# Reading an interface: a minibinder for a molybdopterin converting factor subunit

The target was the small subunit of molybdopterin converting factor from an unclassified member of the Halobacteriales. Its binding site covered a face of strands, the neighboring loops and the C-terminal tail. The binder was a 91-residue miniprotein.

Target sequence: MRWKLFATLAETAGTSKLDVAADSAEPTLREAVDALLVAEPELETQLLDSEGELRSHIHLLCDGEDPFRAADGWETDVAAVDEIALFPPVTGG

Starting binder: SVERKVLVMIDELLELFRWLREKGKKPDEYTPEKLARGYLEQGLVVTDEVVRAFERLFYERTGVRVEVDPGLSDEEVVMDMIRAVAKYVNQ

This is the structural model for those sequences.
């Protein structure tokens, strides 16, 4: 899975673009995020709350589409997704 | 460093909307309400200084002049800033 990281997420990962090896032929979004966090464990607290849900200010976009609005959320099949973006609306400081 | 905060916002929104366009999405179809609420929840304080910094720095980055109505609510001000960036990228 190709990932596009913005702002402080890119700073934490040391890159704005990351390629994480696929775990299966038909991964869910949950599985794709879990694989990202294995590769970049320092991202976990920036992305997930204490309940393991996506933090409310984080925008996650699968090829520009919001899977929590337009698909099956965590259960979304991402096998055909080219790139997932993670955008935190922060101003720094 | 109001100027630094506003510049980070402009540059990150430009990058997001360029990425959306690269994915075949129209930046002006992406609803600005969630983004604006996210900025406000993460500590953006809407002041006259922030509005003027946005207008100036956006012009410096893009060559586009915009006027944001400071009489709007905080959420509406931030939404208009986001729309200005999306409109620029969509052109």
């Amino acid at each position: 899975m190709r990932w596009k990281l913005f702002a402080t997420l890119a700073e934490t990962a040391g890159t704005s673009k990351l390629d994480v090896a696929a775990d299966s032929a038909e991964p869910t979004l949950r599985e794709a995020v879990d694989a990202l966090l294995v590769a970049e464990p320092e991202l976990e607290t920036q992305l997930l709350d204490s309940e393991g849900e996506l933090r409310s200010h984080i925008h996650l976009l699968c090829d520009g589409e919001d899977p929590f609005r337009a698909a099956d959320g965590w259960e979304t099949d991402v096998a055909a997704v080219d790139e997932i973006a993670l955008f935190p609306p922060v101003t720094g400081g | 460093s109001v100027e630094r905060k506003v510049l980070v916002m402009i540059d990150e929104l430009l990058e997001l909307f360029r990425w959306l366009r690269e994915k075949g999405k129209k930046p002006d179809e992406y609803t600005p309400e969630k983004l604006a609420r996210g900025y406000l929840e993460q500590g953006l304080v809407v002041t006259d200084e922030v509005v003027r910094a946005f207008e100036r720095l956006f012009y410096e980055r893009t060559g586009v002049r915009v006027e944001v109505d400071p009489g709007l609510s905080d959420e509406e001000v931030v939404m208009d800033m986001i729309r200005a960036v999306a409109k620029y990228v969509n052109q």

On the target, F6, H59, L61 and F87 formed a largely nonpolar patch, bordered by charged residues such as K4, E65 and E83 and by the tail from P89 to G93. The binder met this surface with its first two helices and the loop between them.

All structures were computed, as was every verdict on whether binding rose, fell or held; nothing was measured. In each round a script made substitutions in the incumbent, the best binder so far. Because they came in groups, explanations for individual residues are inferences.

## Round 1: L16→Q and Y30→E

Binder L16, in helix 1, rested on the target's F6 and F87, while Y30, in helix 2, lay against target H59 and L61 and hydrogen-bonded to H59. With both replaced, predicted affinity was much lower.

Q16 hydrogen-bonded to target H59 but left F6, and E30 formed a salt bridge with target R69. The new polar contacts probably could not repay the lost nonpolar packing.

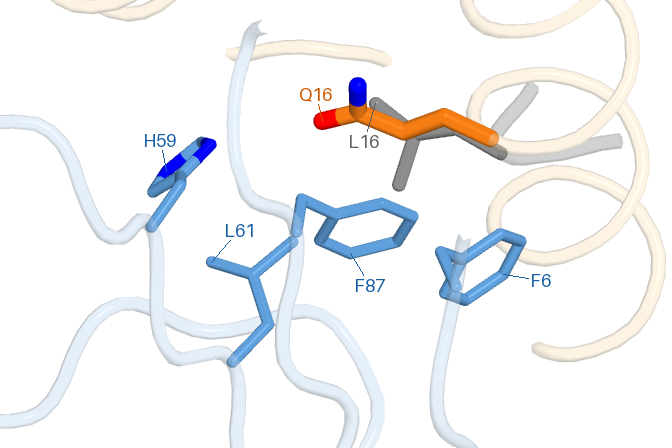
L16→Q beside target F6, H59, L61 and F87, with the old side chain gray, the new one orange and target residues blue. Dashes in these pictures mark polar contacts in a single prediction; a bond that most other predictions lack is treated as absent in the text.

## Round 2: E41→R and L44→I

Binder E41, in helix 2, only grazed the target's S56, and L44, in the following loop, grazed target T91. The predicted effect was negative.

R41 stayed marginal, while I44 settled against target T91. These contacts did not explain the decline, and the incumbent remained.

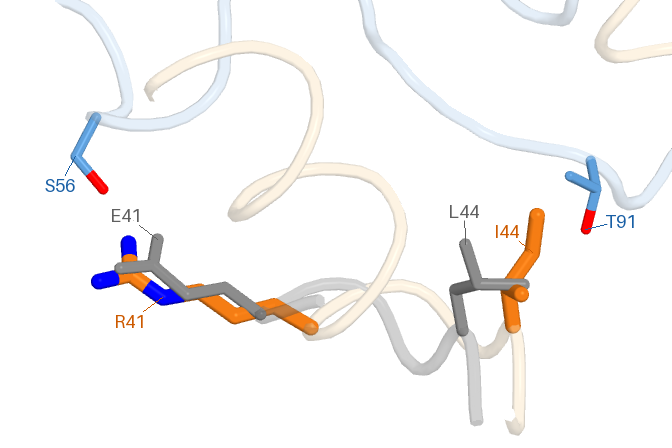
E41→R and L44→I with target S56 and T91.

## Round 3: L16→M and L35→W

Binder L16 touched the target's F6 and F87; L35, in helix 2, touched target H59 and F87. This variant was predicted to bind far more weakly.

Both new residues kept those partners, but binder E12 shifted its backbone hydrogen bond from target A7 to V90, and Q42 lost target V90. The bulky tryptophan or flexible methionine may have disturbed how the helices sat.

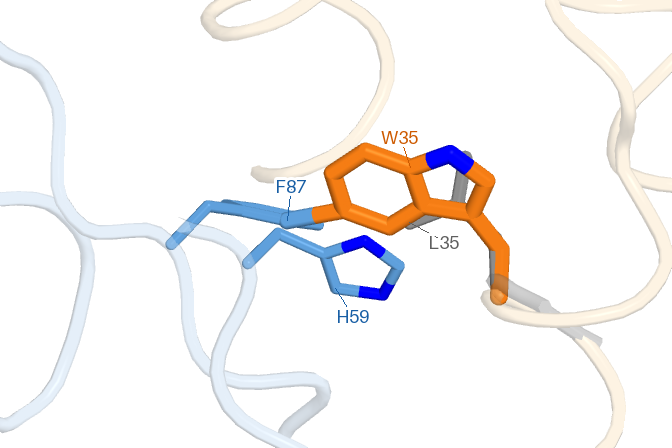
L35→W with target H59 and F87.

## Round 4: L16→I and Q42→Y

Binder L16 lay on the target's F6 and F87, and Q42, in helix 2, on target H57 and V90. The pair was expected to reduce affinity sharply.

The replacements touched the same residues, yet binder E12 lost its contact with target F87 and its hydrogen bond to A7. Isoleucine branches close to the backbone and tyrosine is large, so either could have fitted poorly.

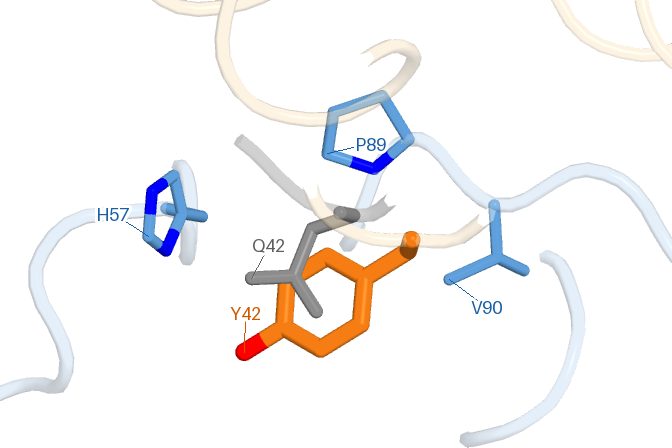
Q42→Y with target H57, P89 and V90.

## Round 5: K5→L, E15→Y and K34→N

In helix 1, binder K5 leaned on the target's T91, and E15 contacted target F6 and formed a salt bridge with K4. K34, in helix 2, lay against target H59. Predicted affinity was lower.

L5 kept target T91 and Y15 kept F6, but the salt bridge disappeared and N34 hardly reached H59. Binder V8, Y39 and Q42 also lost contacts with the target's tail. These losses plausibly outweighed new polar contacts elsewhere.

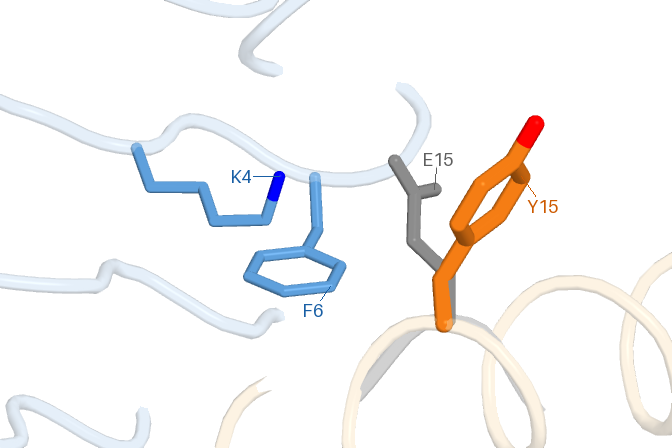
E15→Y with target K4 and F6.

## Round 6: K5→R, L20→Y and T47→S

Binder K5 touched the target's T91, L20 in helix 1 touched target G64, and loop residue T47 had no lasting contact. Predicted affinity was essentially unchanged, so the incumbent stayed.

R5 and Y20 kept the same partners, and S47 remained off the interface. These peripheral positions apparently had room for such changes.

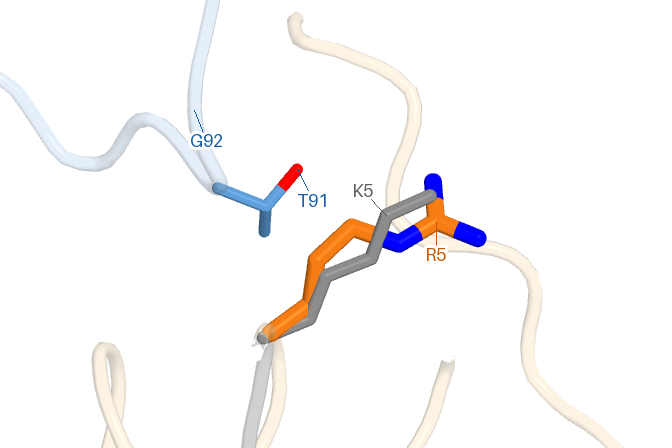
K5→R with target T91 and G92.

## Round 7: K5→Y and W19→V

Binder K5 contacted the target's T91. W19, in helix 1, spread across target K4, F6, L61, D63, G64, E83 and A85, and hydrogen-bonded to E83. The predicted effect was strongly negative.

The complex could not be modelled reliably, so new contacts were unknown. Losing W19 was the likelier cause, since valine offers neither its broad ring nor its hydrogen-bond donor.

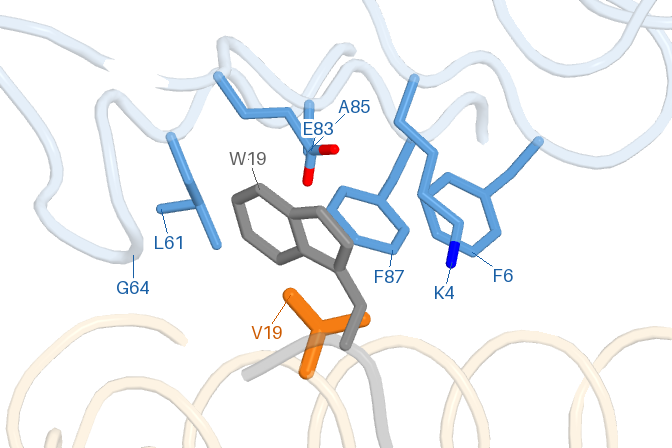
W19→V with target K4, F6, L61, G64, E83, A85 and F87.

## Round 8: E12→Y and L13→Y

In helix 1, binder E12 touched the target's A7 and F87 and hydrogen-bonded to the A7 backbone; L13 just brushed F87. The two tyrosines were expected to reduce affinity greatly.

Y12 left target A7 for F87, P88 and V90, bonding to the P88 backbone, while Y13 grazed V90. Binder K5 and V8 came off target T91, suggesting that the added bulk displaced the tail.

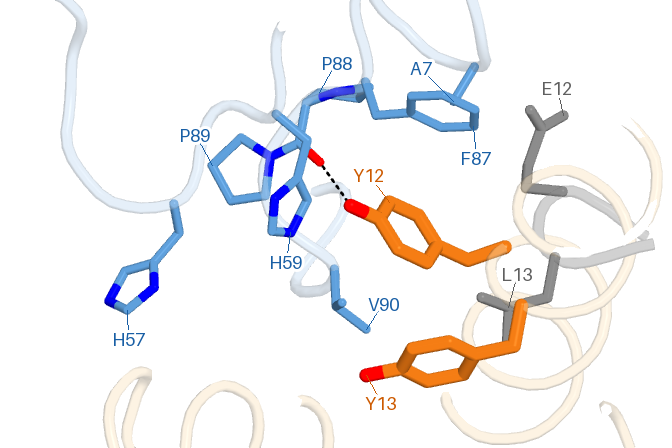
E12→Y and L13→Y with target A7, F87, P88, P89 and V90.

## Round 9: E12→R, Y39→R and Q42→H

Binder E12 sat against the target's A7 and F87. In helix 2, Y39 lay along target P89, V90 and T91, and Q42 touched H57 and V90. Predicted affinity fell steeply.

R12 lost target F87 and the A7 hydrogen bond, R39 retained only V90, and H42 hydrogen-bonded to H57. Binder K5 and V8 again left target T91. Arginine was probably a poor replacement for the ring that had supported the tail.

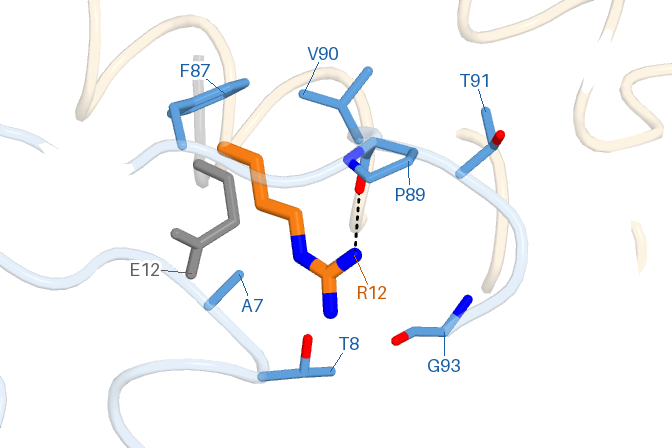
E12→R with target A7, F87, V90 and T91.

## Round 10: L16→I, W19→K and Y30→S

These binder residues together covered much of the nonpolar patch: L16 on target F6 and F87, W19 on F6, L61 and their surroundings, and Y30 on H59 and L61. The variant was predicted to bind much more weakly.

No dependable binding arrangement emerged. Removing both aromatic rings likely stripped away too much packing surface.

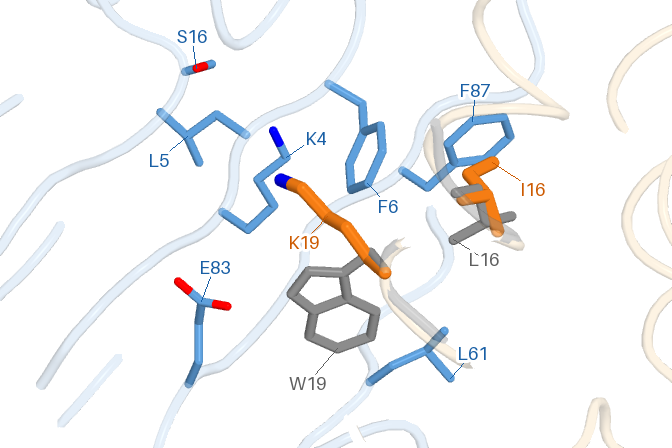
W19→K and L16→I, laid onto the earlier design's pose, with target K4, F6, L61, E83 and F87.

## Round 11: R4→S and L35→H

Binder R4, in helix 1, had no persistent target contact, whereas L35 nestled against target H59 and F87. The substitutions were expected to reduce affinity.

S4 stayed clear, and H35 kept leucine's partners, but binder Y30 lost its hydrogen bond to target H59. A polar ring may have suited this spot less well than leucine.

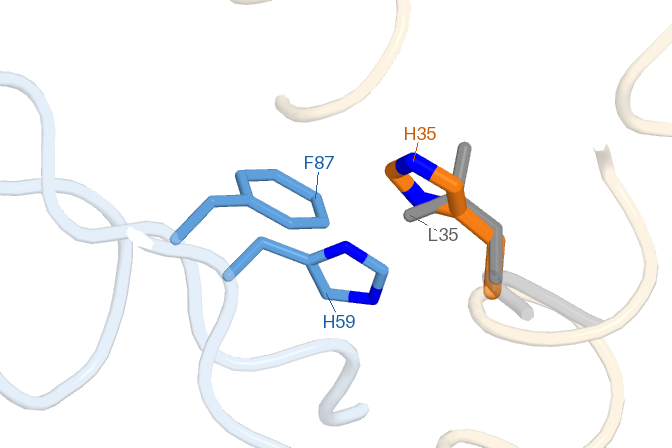
L35→H with target H59 and F87.

## Round 12: L16→F and E41→Q

Binder L16 contacted the target's F6 and F87, and E41 scarcely reached target S56. Predicted affinity was higher, and this variant became the incumbent.

F16 kept both aromatic partners and added target L61, while Q41 hydrogen-bonded to target S56. A flat ring plausibly filled the patch better than leucine, glutamine, methionine or isoleucine had, though either substitution could have supplied the gain.

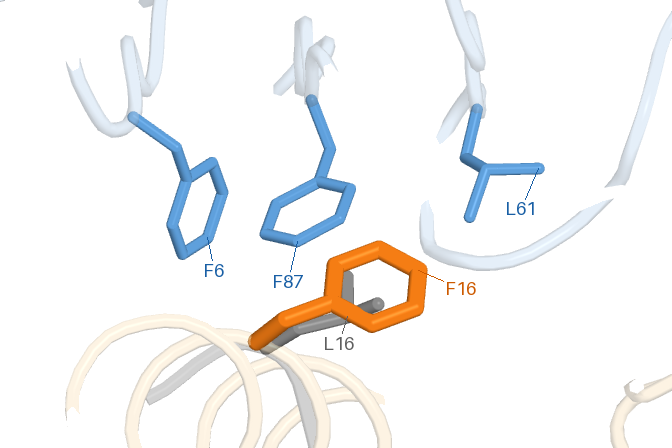
L16→F with target F6, L61 and F87.

## Round 13: E12→M, L20→G and Y30→V

In the new incumbent, E12 hydrogen-bonded to the target's A7 backbone, L20 touched target G64, and Y30 engaged target H59 and L61. The predicted effect was large and negative.

M12 kept target A7 and F87 without the hydrogen bond, G20 lost contact, and V30 only skimmed its former partners. Packing was reduced, and glycine may also have destabilized helix 1.

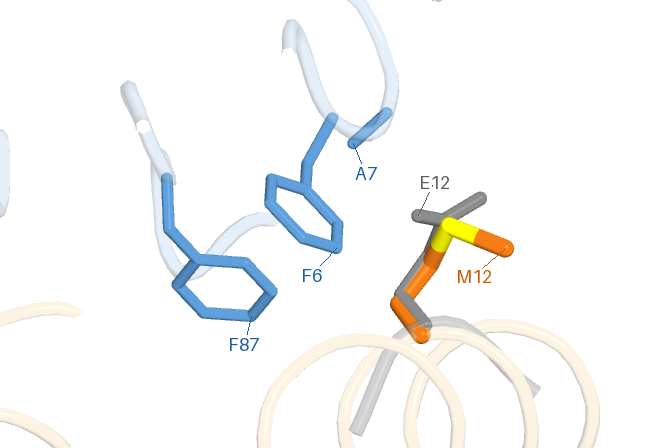
E12→M with target F6, A7 and F87.

## Round 14: E12→D, P32→I and Q42→M

Binder E12 contacted the target's A7 and F87, P32 in helix 2 was off the interface, and Q42 touched target H57 and V90. This combination was expected to enhance affinity, and it was carried forward as the incumbent.

D12 kept its packing but not the A7 hydrogen bond, which was evidently dispensable. M42 kept glutamine's partners, perhaps suiting target V90 better, and I32 made no steady contact. Binder Y30 moved from target H59 and L61 to R69, which also formed a salt bridge with binder D28. No single change could be credited.

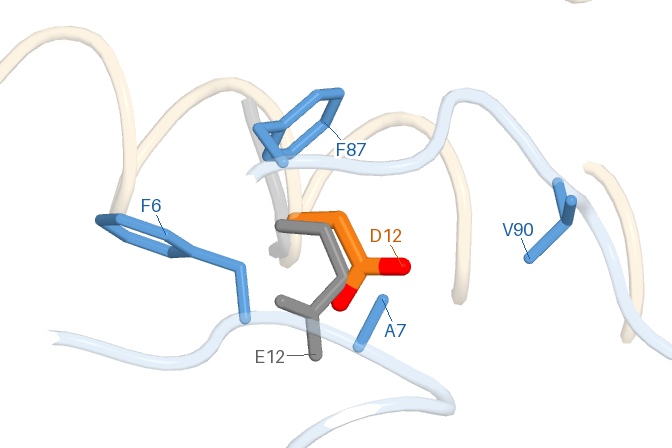
E12→D with target F6, A7, F87 and V90.

## Round 15: R4→E, W19→E and G38→P

Binder R4 now brushed the target's T91 to G93, W19 retained its broad footprint around target F6 and L61, and G38, in helix 2, grazed target H57 and P89. Predicted affinity was far lower.

The variant's placement on the target was uncertain. Glutamate at 19 would put negative charge near target D63 and E83, and proline could distort helix 2; either might have been damaging.

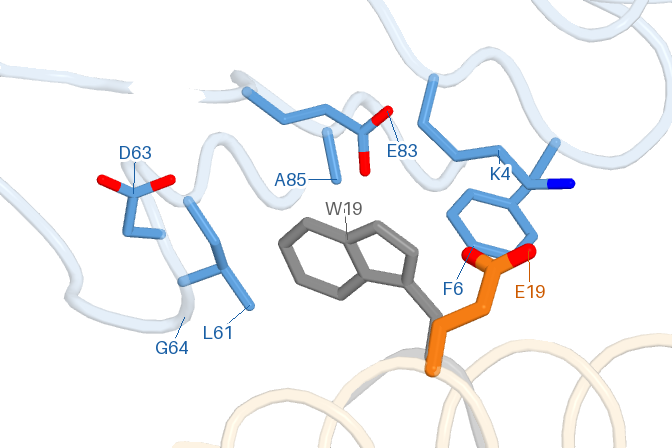
W19→E, laid onto the earlier design's pose, with target K4, F6, L61, D63 and E83.

## Round 16: D12→Q, E15→R and Y30→F

Binder D12 touched the target's A7 and F87, E15 paired with target K4 and touched F6, and Y30 lay on target R69. The predicted effect was about neutral, leaving the incumbent in place.

Q12 restored the hydrogen bond to target A7, R15 kept F6 but lost the salt bridge, and F30 stayed on R69. Gains and losses may have cancelled, and the tyrosine hydroxyl seemed unnecessary in this arrangement.

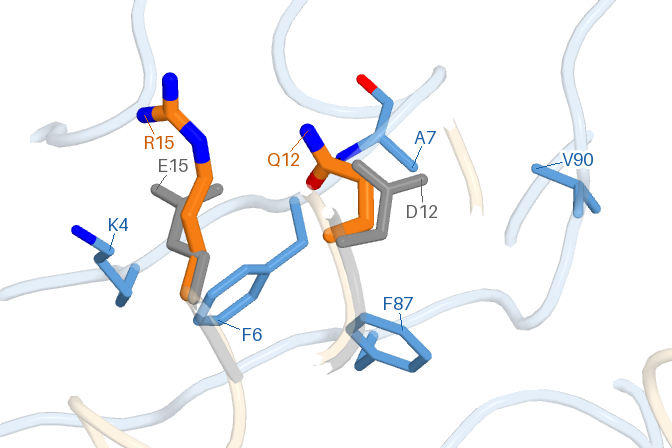
D12→Q and E15→R with target K4, F6, A7 and F87.

## Round 17: D12→R, D28→L and Y39→W

Binder D12 sat by the target's A7 and F87, loop residue D28 paired with target R69, and Y39 supported target P89 to T91. The variant was predicted to bind far more weakly.

R12 gained a salt bridge with target E11, and W39 added F87 and a hydrogen bond to the V90 backbone. However, L28 lost target R69, binder K5 and V8 left target T91, and L13 left F87. As in rounds 8 and 9, a large residue at 12 accompanied loosened tail contacts, suggesting crowding.

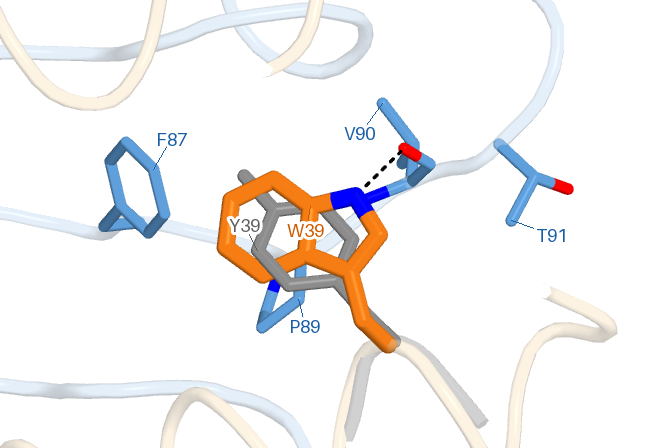
Y39→W with target F87, P89, V90 and T91.

## Round 18: L13→I, L35→V and M42→L

Binder L13 rested on the target's F87, L35 on target H59 and F87, and M42 on target H57 and V90. Predicted affinity was lower.

V35 kept its partners, but I13 hardly reached target F87 and L42 lost V90. Binder Q41 also lost its hydrogen bond to target S56. These side chains stayed nonpolar but probably lacked the necessary reach.

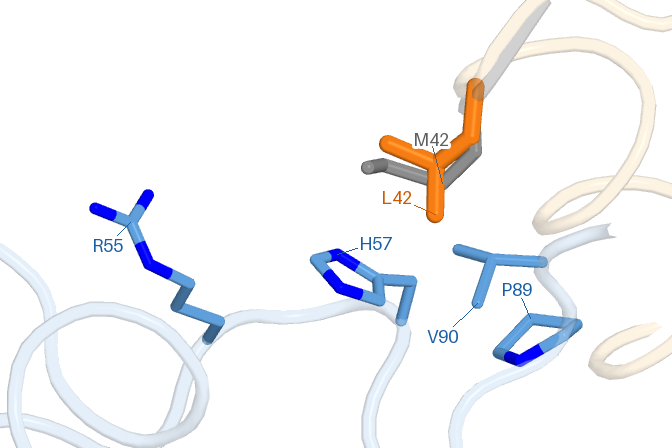
M42→L with target R55, H57, P89 and V90.

## The final design

The best design came from round 14 and carried E12→D, L16→F, P32→I, E41→Q and Q42→M. It was predicted to bind far more tightly than the starting design, with a confidently modelled interface.

Final binder: SVERKVLVMIDDLLEFFRWLREKGKKPDEYTIEKLARGYLQMGLVVTDEVVRAFERLFYERTGVRVEVDPGLSDEEVVMDMIRAVAKYVNQ

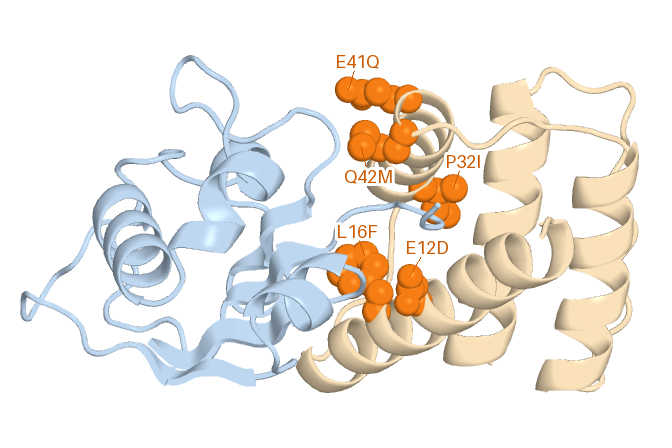
The whole final complex, with the target pale blue, the binder pale orange and side chains that differ from the start as orange spheres.

## What the predictions favor

The predictions favored well-fitted nonpolar side chains over the target's F6, H59, L61 and F87: tryptophan at binder position 19, phenylalanine at 16, and leucine at 13 and 35. Along the target's tail, they favored binder Y39 and a flexible M42, with K5 and V8 resting on target T91. Binder position 12 did best with a modest polar residue, whether aspartate, glutamate or glutamine, and position 30 with an aromatic ring.

Around the rim, the best design paired binder E15 with target K4, K23 with D82 and E83, K25 with E65, and D28 with R69, while binder Q41 hydrogen-bonded to target S56. These contacts were not tested singly, and the E15 bridge could be lost in one combination without a net predicted cost.

The changes to avoid, judging from the combinations tried, were replacing binder W19, placing tyrosine, arginine or methionine at 12, putting polar residues at 16 or 35, and shrinking position 30. An extra hydrogen bond or salt bridge did little for predicted affinity when packing on the central patch or the tail was given up.